Side-chain choices for a minibinder against ribonuclease H

This site on ribonuclease H from leotiomyceta poses a mixed chemical problem. An exposed strand edge offers backbone hydrogen bonds, while hydrophobic and charged side chains lie close together around it. A 64-residue minibinder has to accommodate all of them on one small surface. The structures here are modeled and every effect on binding is a prediction, with nothing measured.

Target sequence: MVYFMVFYVDGGCLRNGYDDAIGAASAVLMTRGNTYYYKTRHLDNWDYTPTNQRAEMTAIIMALEWALQKYEGLNGYPRLAVKIHSDSRWAIGCMTEWIYRWSQNGWQNARGNYVANRDLIEEASGLDDRVRGLGTVEYIWVPRERNKNADQHCREALDKQLWDGK

Starting binder: MTAMEPFAEPSRFLVSPDPDGMYNVTFFDGDRPTETYRLSEEELRAALSDEDAETVLRLLREQQ

Predicted complex (target, then binder):
């Protein structure tokens, strides 16, 4: 058996680069008839100030977690075929190329320092390994105009944080 | 004989092989199965993109 899932994800950050930045991520799981389910997550600021990159990687993590959650609810141990669409060239580049190099070099950049956002990228890499252990995952770049549902829910999540007094 | 129009949009589904070489494709509403279509391999390939059909068929063969 093969269970096929299509995700669209987005991350956003208001006041990116400032101490009071706020971040959110969204994941969209497509269903029949061009309908969908969605989830959103606020980025906490306990250990790290939110950034656009951290929000985009959080969105990837959300889709991978959701795929594994759906697998746990299925009978018969199906294989997974997962597609994740993102408008972040950086996040796609991490998941399709850089995690394979970083996992071999101890997560270090060319200057010998740990790569930025290592905590989230390493988490995403671990989830990717788990999904690939069950089947396939493909990361697909899409332009923002083809990512409107994920963008809208991400924006709504950011706006909710502003309303709740941030 | 009839084209499978339910696959015109990307969606979430389960593909189960039958012993007779056919494929059962089940769609979902939330976690509830709604409709199941019984397709030949040719119909499955016509309903999905070439890449998606190859991925699904390869994963099914790996399960033996």
């Amino acid at each position: 058996m093969v269970y096929f899932m299509v995700f669209y994800v987005d991350g956003g950050c208001l006041r990116n680069g400032y101490d009071d930045a706020i971040g959110a991520a969204s994941a969209v799981l497509m269903t029949r008839g061009n309908t969908y389910y969605y989830k959103t997550r606020h980025l906490d600021n306990w250990d790290y100030t939110p950034t656009n990159q951290r929000a985009e990687m959080t969105a990837i993590i959300m889709a991978l977690e959701w795929a594994l959650q759906k697998y746990e609810g299925l009978n018969g141990y199906p294989r997974l075929a997962v597609k994740i669409h993102s408008d972040s060239r950086w996040a796609i580049g991490c998941m399709t190329e850089w995690i394979y190099r970083w996992s071999q070099n101890g997560w270090q950049n060319a200057r010998g320092n740990y790569v930025a956002n290592r905590d989230l990228i390493e988490e995403a890499s671990g989830l990717d390994d788990r999904v690939r252990g069950l089947g396939t995952v493909e990361y697909i770049w899409v332009p923002r105009e083809r990512n409107k549902n994920a963008d809208q829910h991400c924006r709504e999540a950011l706006d909710k944080q502003l309303w709740d007094g941030k | 004989m009839t084209a499978m129009e339910p696959f015109a949009e990307p969606s979430r589904f389960l593909v189960s092989p039958d012993p007779d070489g056919m494929y059962n494709v089940t769609f979902f509403d939330g976690d509830r199965p709604t409709e199941t279509y019984r397709l030949s391999e040719e119909e499955l390939r016509a309903a999905l993109s070439d890449e998606d059909a190859e991925t699904v068929l390869r994963l099914l063969r790996e399960q033996q």

Each variant is built on and compared with the reference, meaning the best design so far. Edited residues always belong to the binder.

1. The first variant has tryptophan in place of Phe27, which packs on target Arg32 from strand 2, and glutamine in place of Arg58, which grazes target Thr136. Predicted affinity falls. Trp27 keeps the packing, but Gln58 makes no steady contact and binder Asp29 loses its hydrogen bond to target Tyr37. Either edit could be responsible.

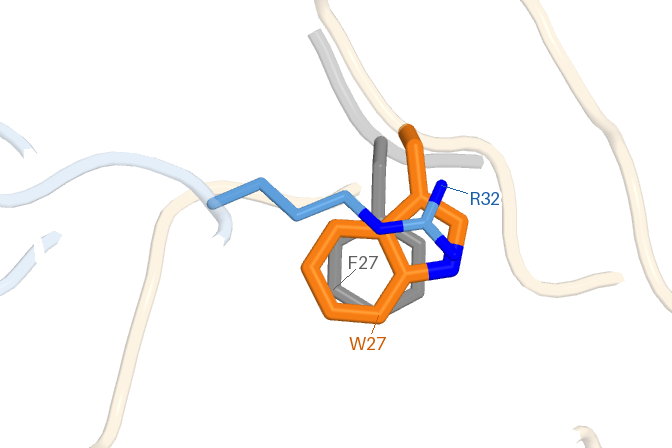
Tryptophan (orange) in place of Phe27 (gray), with target Arg32 in blue. Only one of the repeated predictions is pictured each time, with dashes for its possible hydrogen bonds; the text goes by what most predictions agree on, which may be fewer bonds.

2. Two loops change, with glycine in place of Pro10, which rests on target Val6, and proline in place of Gly30, whose backbone hydrogen-bonds to target Tyr37. Predicted affinity rises sharply, and both edits enter the reference. Gly10 forms a backbone hydrogen bond with target Thr31, while Pro30 lies against target Thr31, Thr35 and Tyr37. Flexibility in one loop and rigidity in the other may both help, but their shares cannot be separated.

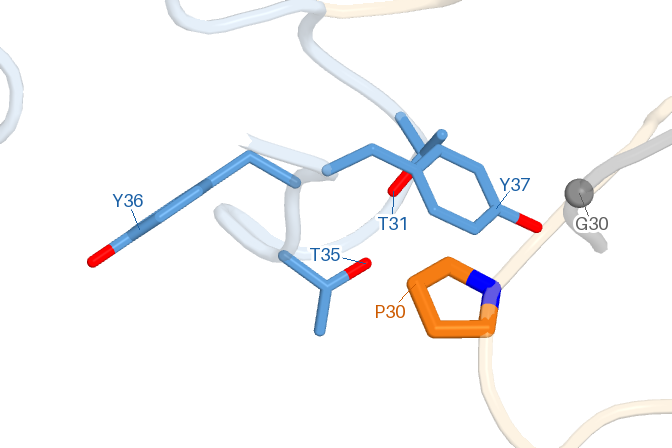
Proline in place of Gly30 near target Thr31, Thr35 and Tyr37, with the old binder overlaid on the new pose.

3. Helix 2 takes tyrosine in place of Asp52, which touches target Phe4 and forms a salt bridge with target Lys83. The fall in predicted affinity is large. Tyrosine packs against both residues, which apparently cannot make up for the lost charge pair.

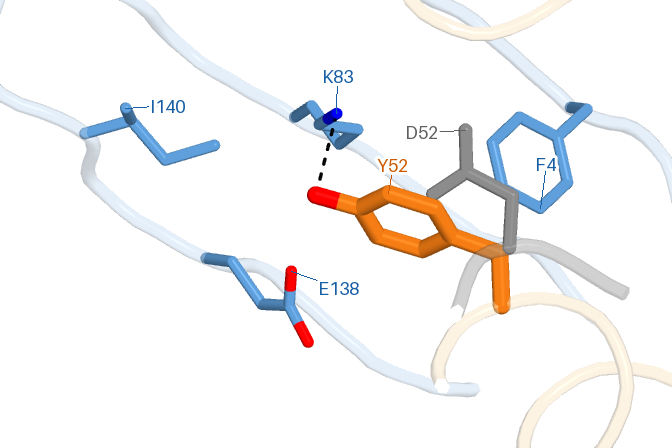
Tyrosine in place of Asp52, with target Phe4 and Lys83.

4. This variant puts tyrosine in place of Pro30, which contacts target Thr31, Thr35 and Tyr37, and glutamine in place of Thr55, which skims target Ala81 and Thr136. Predicted affinity falls. Tyr30 reaches target Trp66 and Gln55 hydrogen-bonds to target Thr136, but binder Arg12 and Asp29 lose bonds to the target backbone. Those may matter more than the additions.

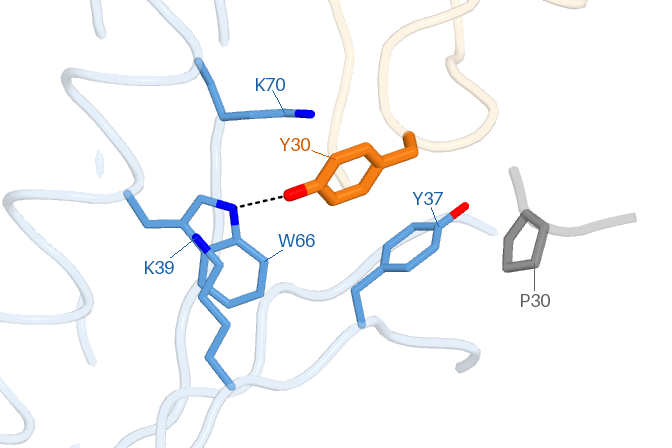
Tyrosine in place of Pro30 near target Tyr37, Trp66 and Lys70, with the old binder overlaid on the new pose.

5. Strand 1 gets glycine in place of Phe13, which both pairs with the backbone of target Phe4 and packs against it. Predicted affinity falls steeply. The backbone bond survives, but the packing goes and the binder shifts, suggesting that the ring helps hold the pose.

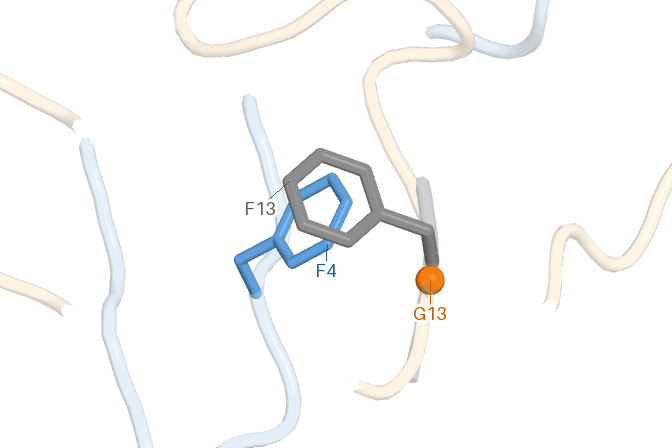
Glycine in place of Phe13, opposite target Phe4.

6. Next come alanine in place of Asp29 and valine in place of Glu35. Both acids form salt bridges with target Arg32, and Asp29 also bonds to its backbone. Predicted affinity falls. The new side chains touch the arginine but cannot balance its charge, which is the likely cost.

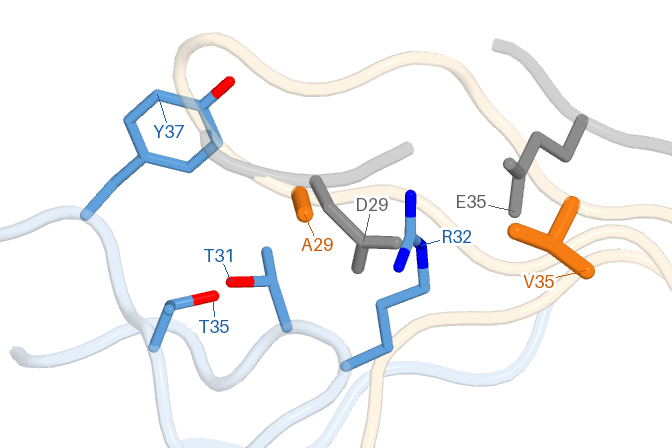
Alanine in place of Asp29 and valine in place of Glu35, around target Thr31 and Arg32.

7. Strand 3 carries glutamine in place of Tyr37, which only brushes target Arg32. Predicted affinity falls a long way. Gln37 has no steady target contact, and binder Arg12 loses its hold on target Tyr3 and Leu29. The tyrosine's own light contact does not explain this, so it may support the binder's fold.

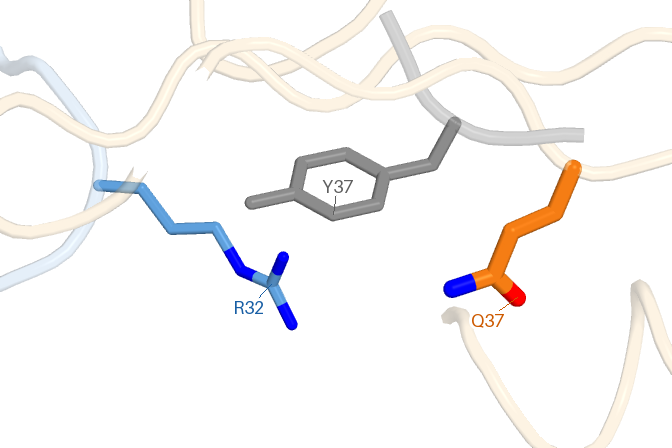
Glutamine in place of binder Tyr37, near target Arg32.

8. Here the edit is serine in place of Leu59, a helix 2 residue nestled among target Val2, Arg79, Ala81, Gly135 and Thr136. A large fall in predicted affinity follows. Serine keeps only the Val2 contact and is probably too small and polar to fill this patch.

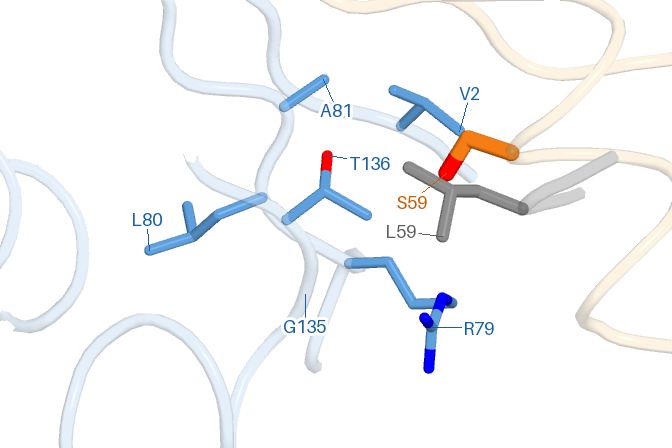
Serine in place of Leu59, among target Val2, Arg79, Ala81 and Thr136.

9. Valine in place of Phe13, the partner of target Phe4, comes with tryptophan in place of Asp29, which engages target Thr31 and Arg32. Predicted affinity falls sharply. Val13 retains both kinds of contact with Phe4, and Trp29 lies on target Arg32 and Thr35 without a salt bridge. A smaller hydrophobic surface and the missing charge could both contribute.

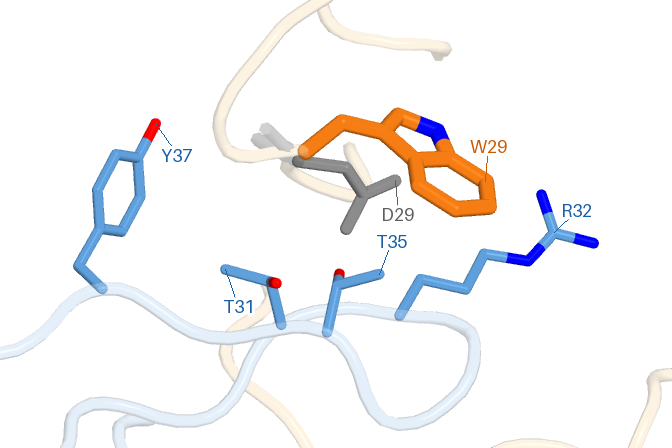
Tryptophan in place of Asp29, with target Arg32, Thr35 and Tyr37.

10. The loops receive phenylalanine in place of Ser11, which lightly touches target Val6, Met30 and their neighbors, and tryptophan in place of binder Arg32, which sits near the target's own Arg32. Predicted affinity falls heavily. Neither ring packs firmly, and binder Arg12 loses its backbone bond to target Met30, perhaps outweighing any relief from charge repulsion.

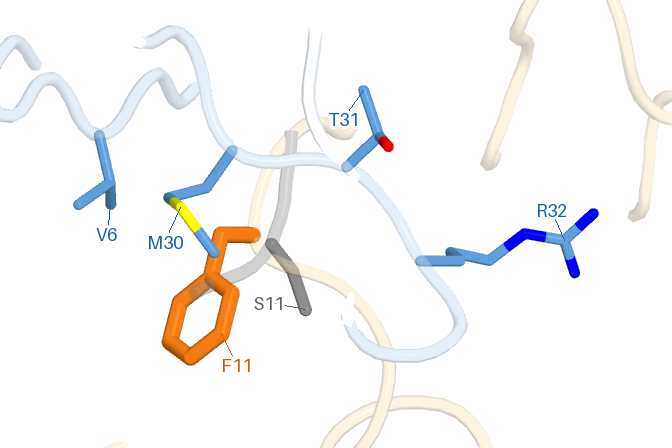
Phenylalanine in place of Ser11, near target Val6, Met30 and Thr31.

11. On helix 2 there is glutamine in place of Glu62, the salt-bridge partner of target Arg79. Predicted affinity is essentially unchanged. Gln62 hardly reaches the arginine, while binder Gln63 gains contact with target Met1. The bridge seems to be worth little, or its loss is offset.

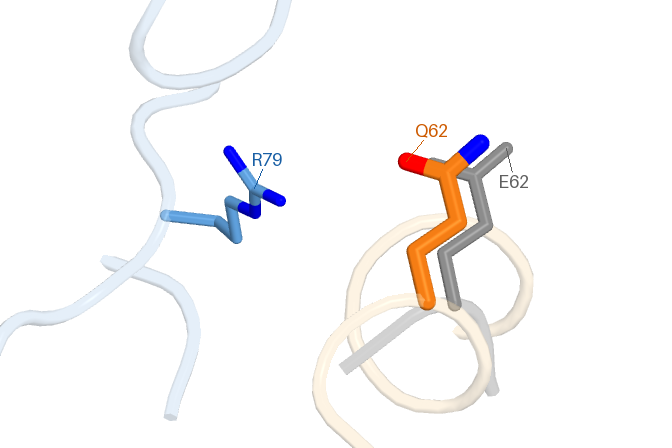
Glutamine in place of Glu62, beside target Arg79.

12. This variant has tryptophan in place of Ser16, which touches target Met1 from strand 1. Predicted affinity falls steeply. Trp16 still meets Met1, but binder Phe7 now engages target Met1 and Tyr3, while binder Arg12 loses target Tyr3 and Leu29. The added bulk may rearrange the loop preceding the strand.

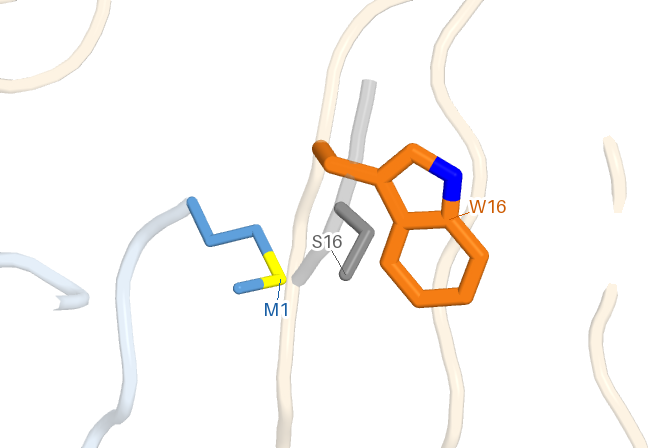
Tryptophan in place of Ser16, beside target Met1.

13. Adjacent edits put isoleucine in place of Phe27 and asparagine in place of Phe28, whose rings rest on target Arg32 and Tyr3, respectively. Predicted affinity falls. Ile27 keeps its contact, but target Tyr3 loses packing from both binder position 28 and Arg12. Uncovering that tyrosine is a plausible cause, though neither edit is isolated.

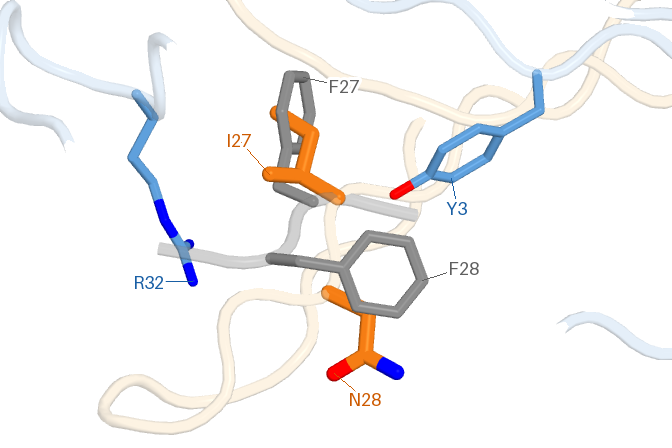
Isoleucine in place of Phe27 and asparagine in place of Phe28, with target Tyr3 and Arg32.

14. The single edit is histidine in place of Gly10, whose backbone bonds to target Thr31. The result is a fall in predicted affinity. His10 makes only glancing contacts and the bond disappears, possibly because this loop prefers a conformation that glycine adopts more easily.

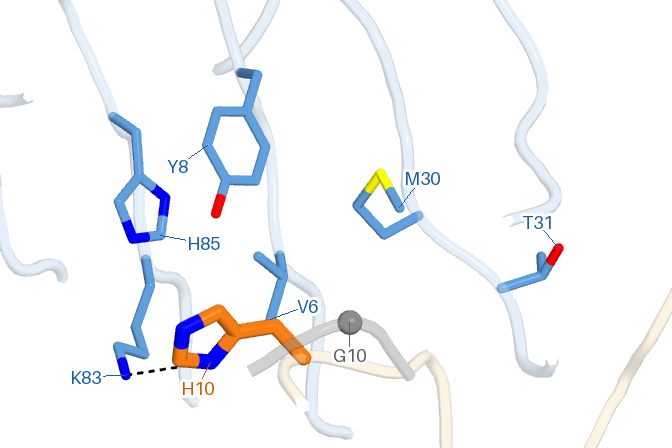
Histidine in place of Gly10, near target Val6, Tyr8, Met30 and Thr31.

15. Threonine in place of Gly10, the backbone partner of target Thr31, accompanies glutamate in place of Leu60, which covers target Met1 and Val2. Predicted affinity falls sharply. Thr10 loses the bond, and Glu60 trades packing for a hydrogen bond to the Met1 backbone. A charge on this nonpolar patch may add to a penalty in the loop.

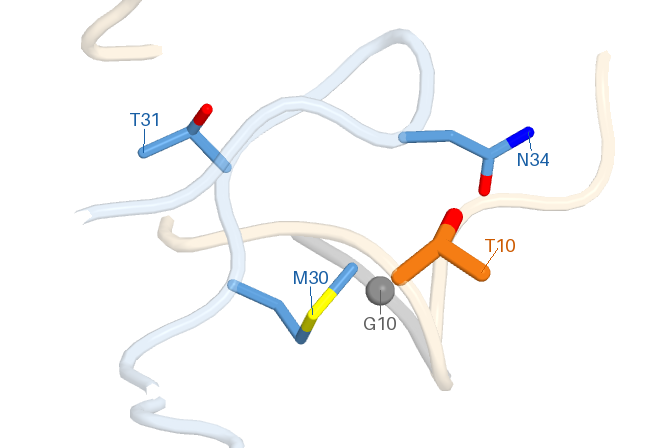
Threonine in place of Gly10, near target Met30, Thr31 and Asn34.

16. Now there is glutamate in place of Arg12, a loop residue that contacts target Tyr3, Met5, Leu29 and Met30 and lies near target Lys70. Predicted affinity rises, and this variant becomes the reference. Glu12 preserves the packing and hydrogen bonds and adds contact with target Thr31. No salt bridge to Lys70 appears, so relief from repulsion is a likelier explanation.

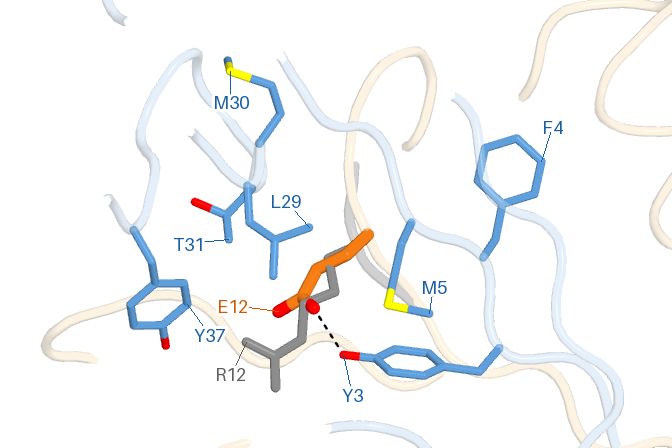
Glutamate in place of Arg12, among target Tyr3, Met5, Leu29, Met30 and Thr31.

17. The strands take alanine in place of Leu14, which lies on target Met1 and Tyr3, and methionine in place of Phe27, which lies on target Arg32. Predicted affinity falls. Both replacements keep their partners but probably cover them less fully, and binder Asp29 loses its bond to the target backbone.

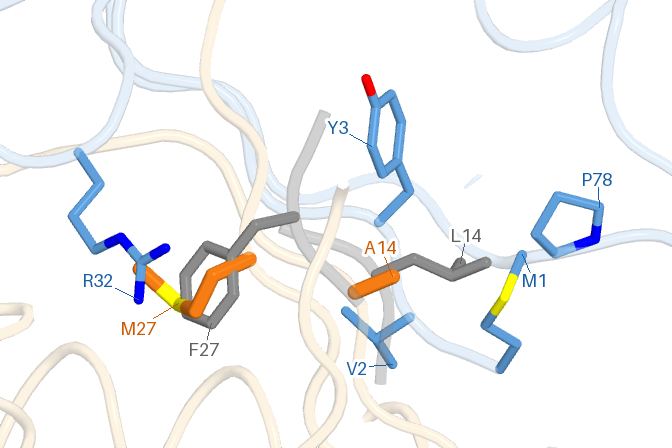
Alanine in place of Leu14 and methionine in place of Phe27, with target Met1, Tyr3 and Arg32.

18. With aspartate in place of Phe27, an acid replaces the ring against target Arg32. Predicted affinity falls greatly. Asp27 does form a salt bridge with the arginine, but binder Glu12 loses packing on target Met5 and Leu29. The ring may organize the interface in a way that another charge pair cannot.

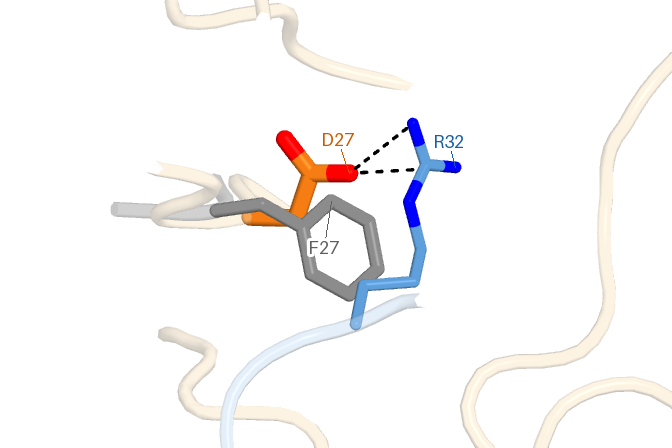
Aspartate in place of Phe27, beside target Arg32.

19. This variant combines asparagine in place of Gly10, which now only grazes target Val6 and Met30, with asparagine in place of Asp29, which bonds to target Arg32 and Tyr37. Predicted affinity falls. Both asparagines make only faint contacts. The lost salt bridge and reduced loop freedom are each plausible causes.

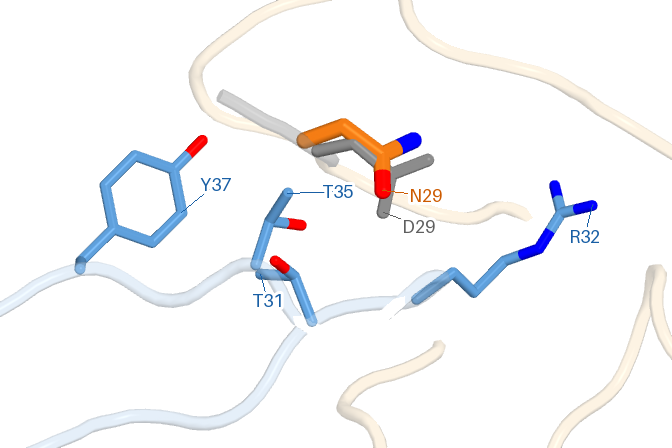
Asparagine in place of Asp29, near target Thr31, Arg32 and Tyr37.

The best design overall is variant 16, with glycine in place of Pro10, glutamate in place of Arg12 and proline in place of Gly30. Its predicted affinity is far above that of the start, and its interface is modeled with confidence.

Final binder: MTAMEPFAEGSEFLVSPDPDGMYNVTFFDPDRPTETYRLSEEELRAALSDEDAETVLRLLREQQ

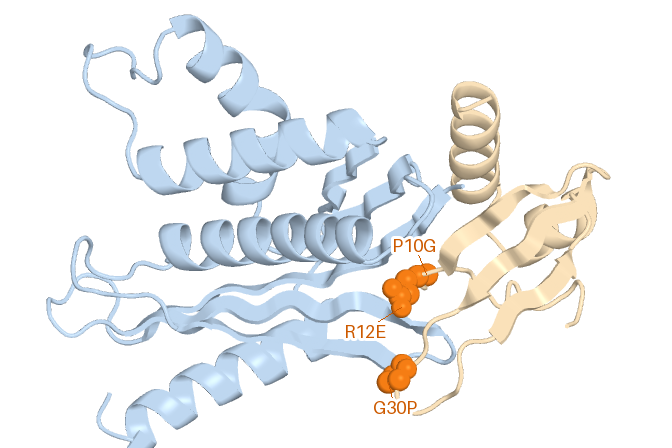
The final complex, with the target pale blue, the binder pale orange and side chains that differ from the start as orange spheres.

The predictions favor a binder that pairs its backbone with target Val2 and Phe4 through positions 15 and 13, then surrounds that pairing with hydrophobic side chains. The evidence is clearest for binder Phe13 and Leu59, while support for Leu14, Phe28 and Leu60 comes from paired edits. Near target Arg32, they favor keeping the rings of binder Phe27 and Tyr37.

Acids are favored at particular binder positions: Asp52 against target Lys83, Glu12 near target Lys70, and probably Asp29 and Glu35 around target Arg32. The charge on binder Glu62 appears dispensable. In the binder's loops, the preferred combination is a flexible Gly10 with a rigid Pro30.

The predictions argue against shrinking the hydrophobic anchors or making them polar, adding bulk at binder positions 10 and 16, and placing a positive charge near target Lys70. A new salt bridge or aromatic contact is unlikely to raise predicted affinity if it displaces existing packing and backbone bonds.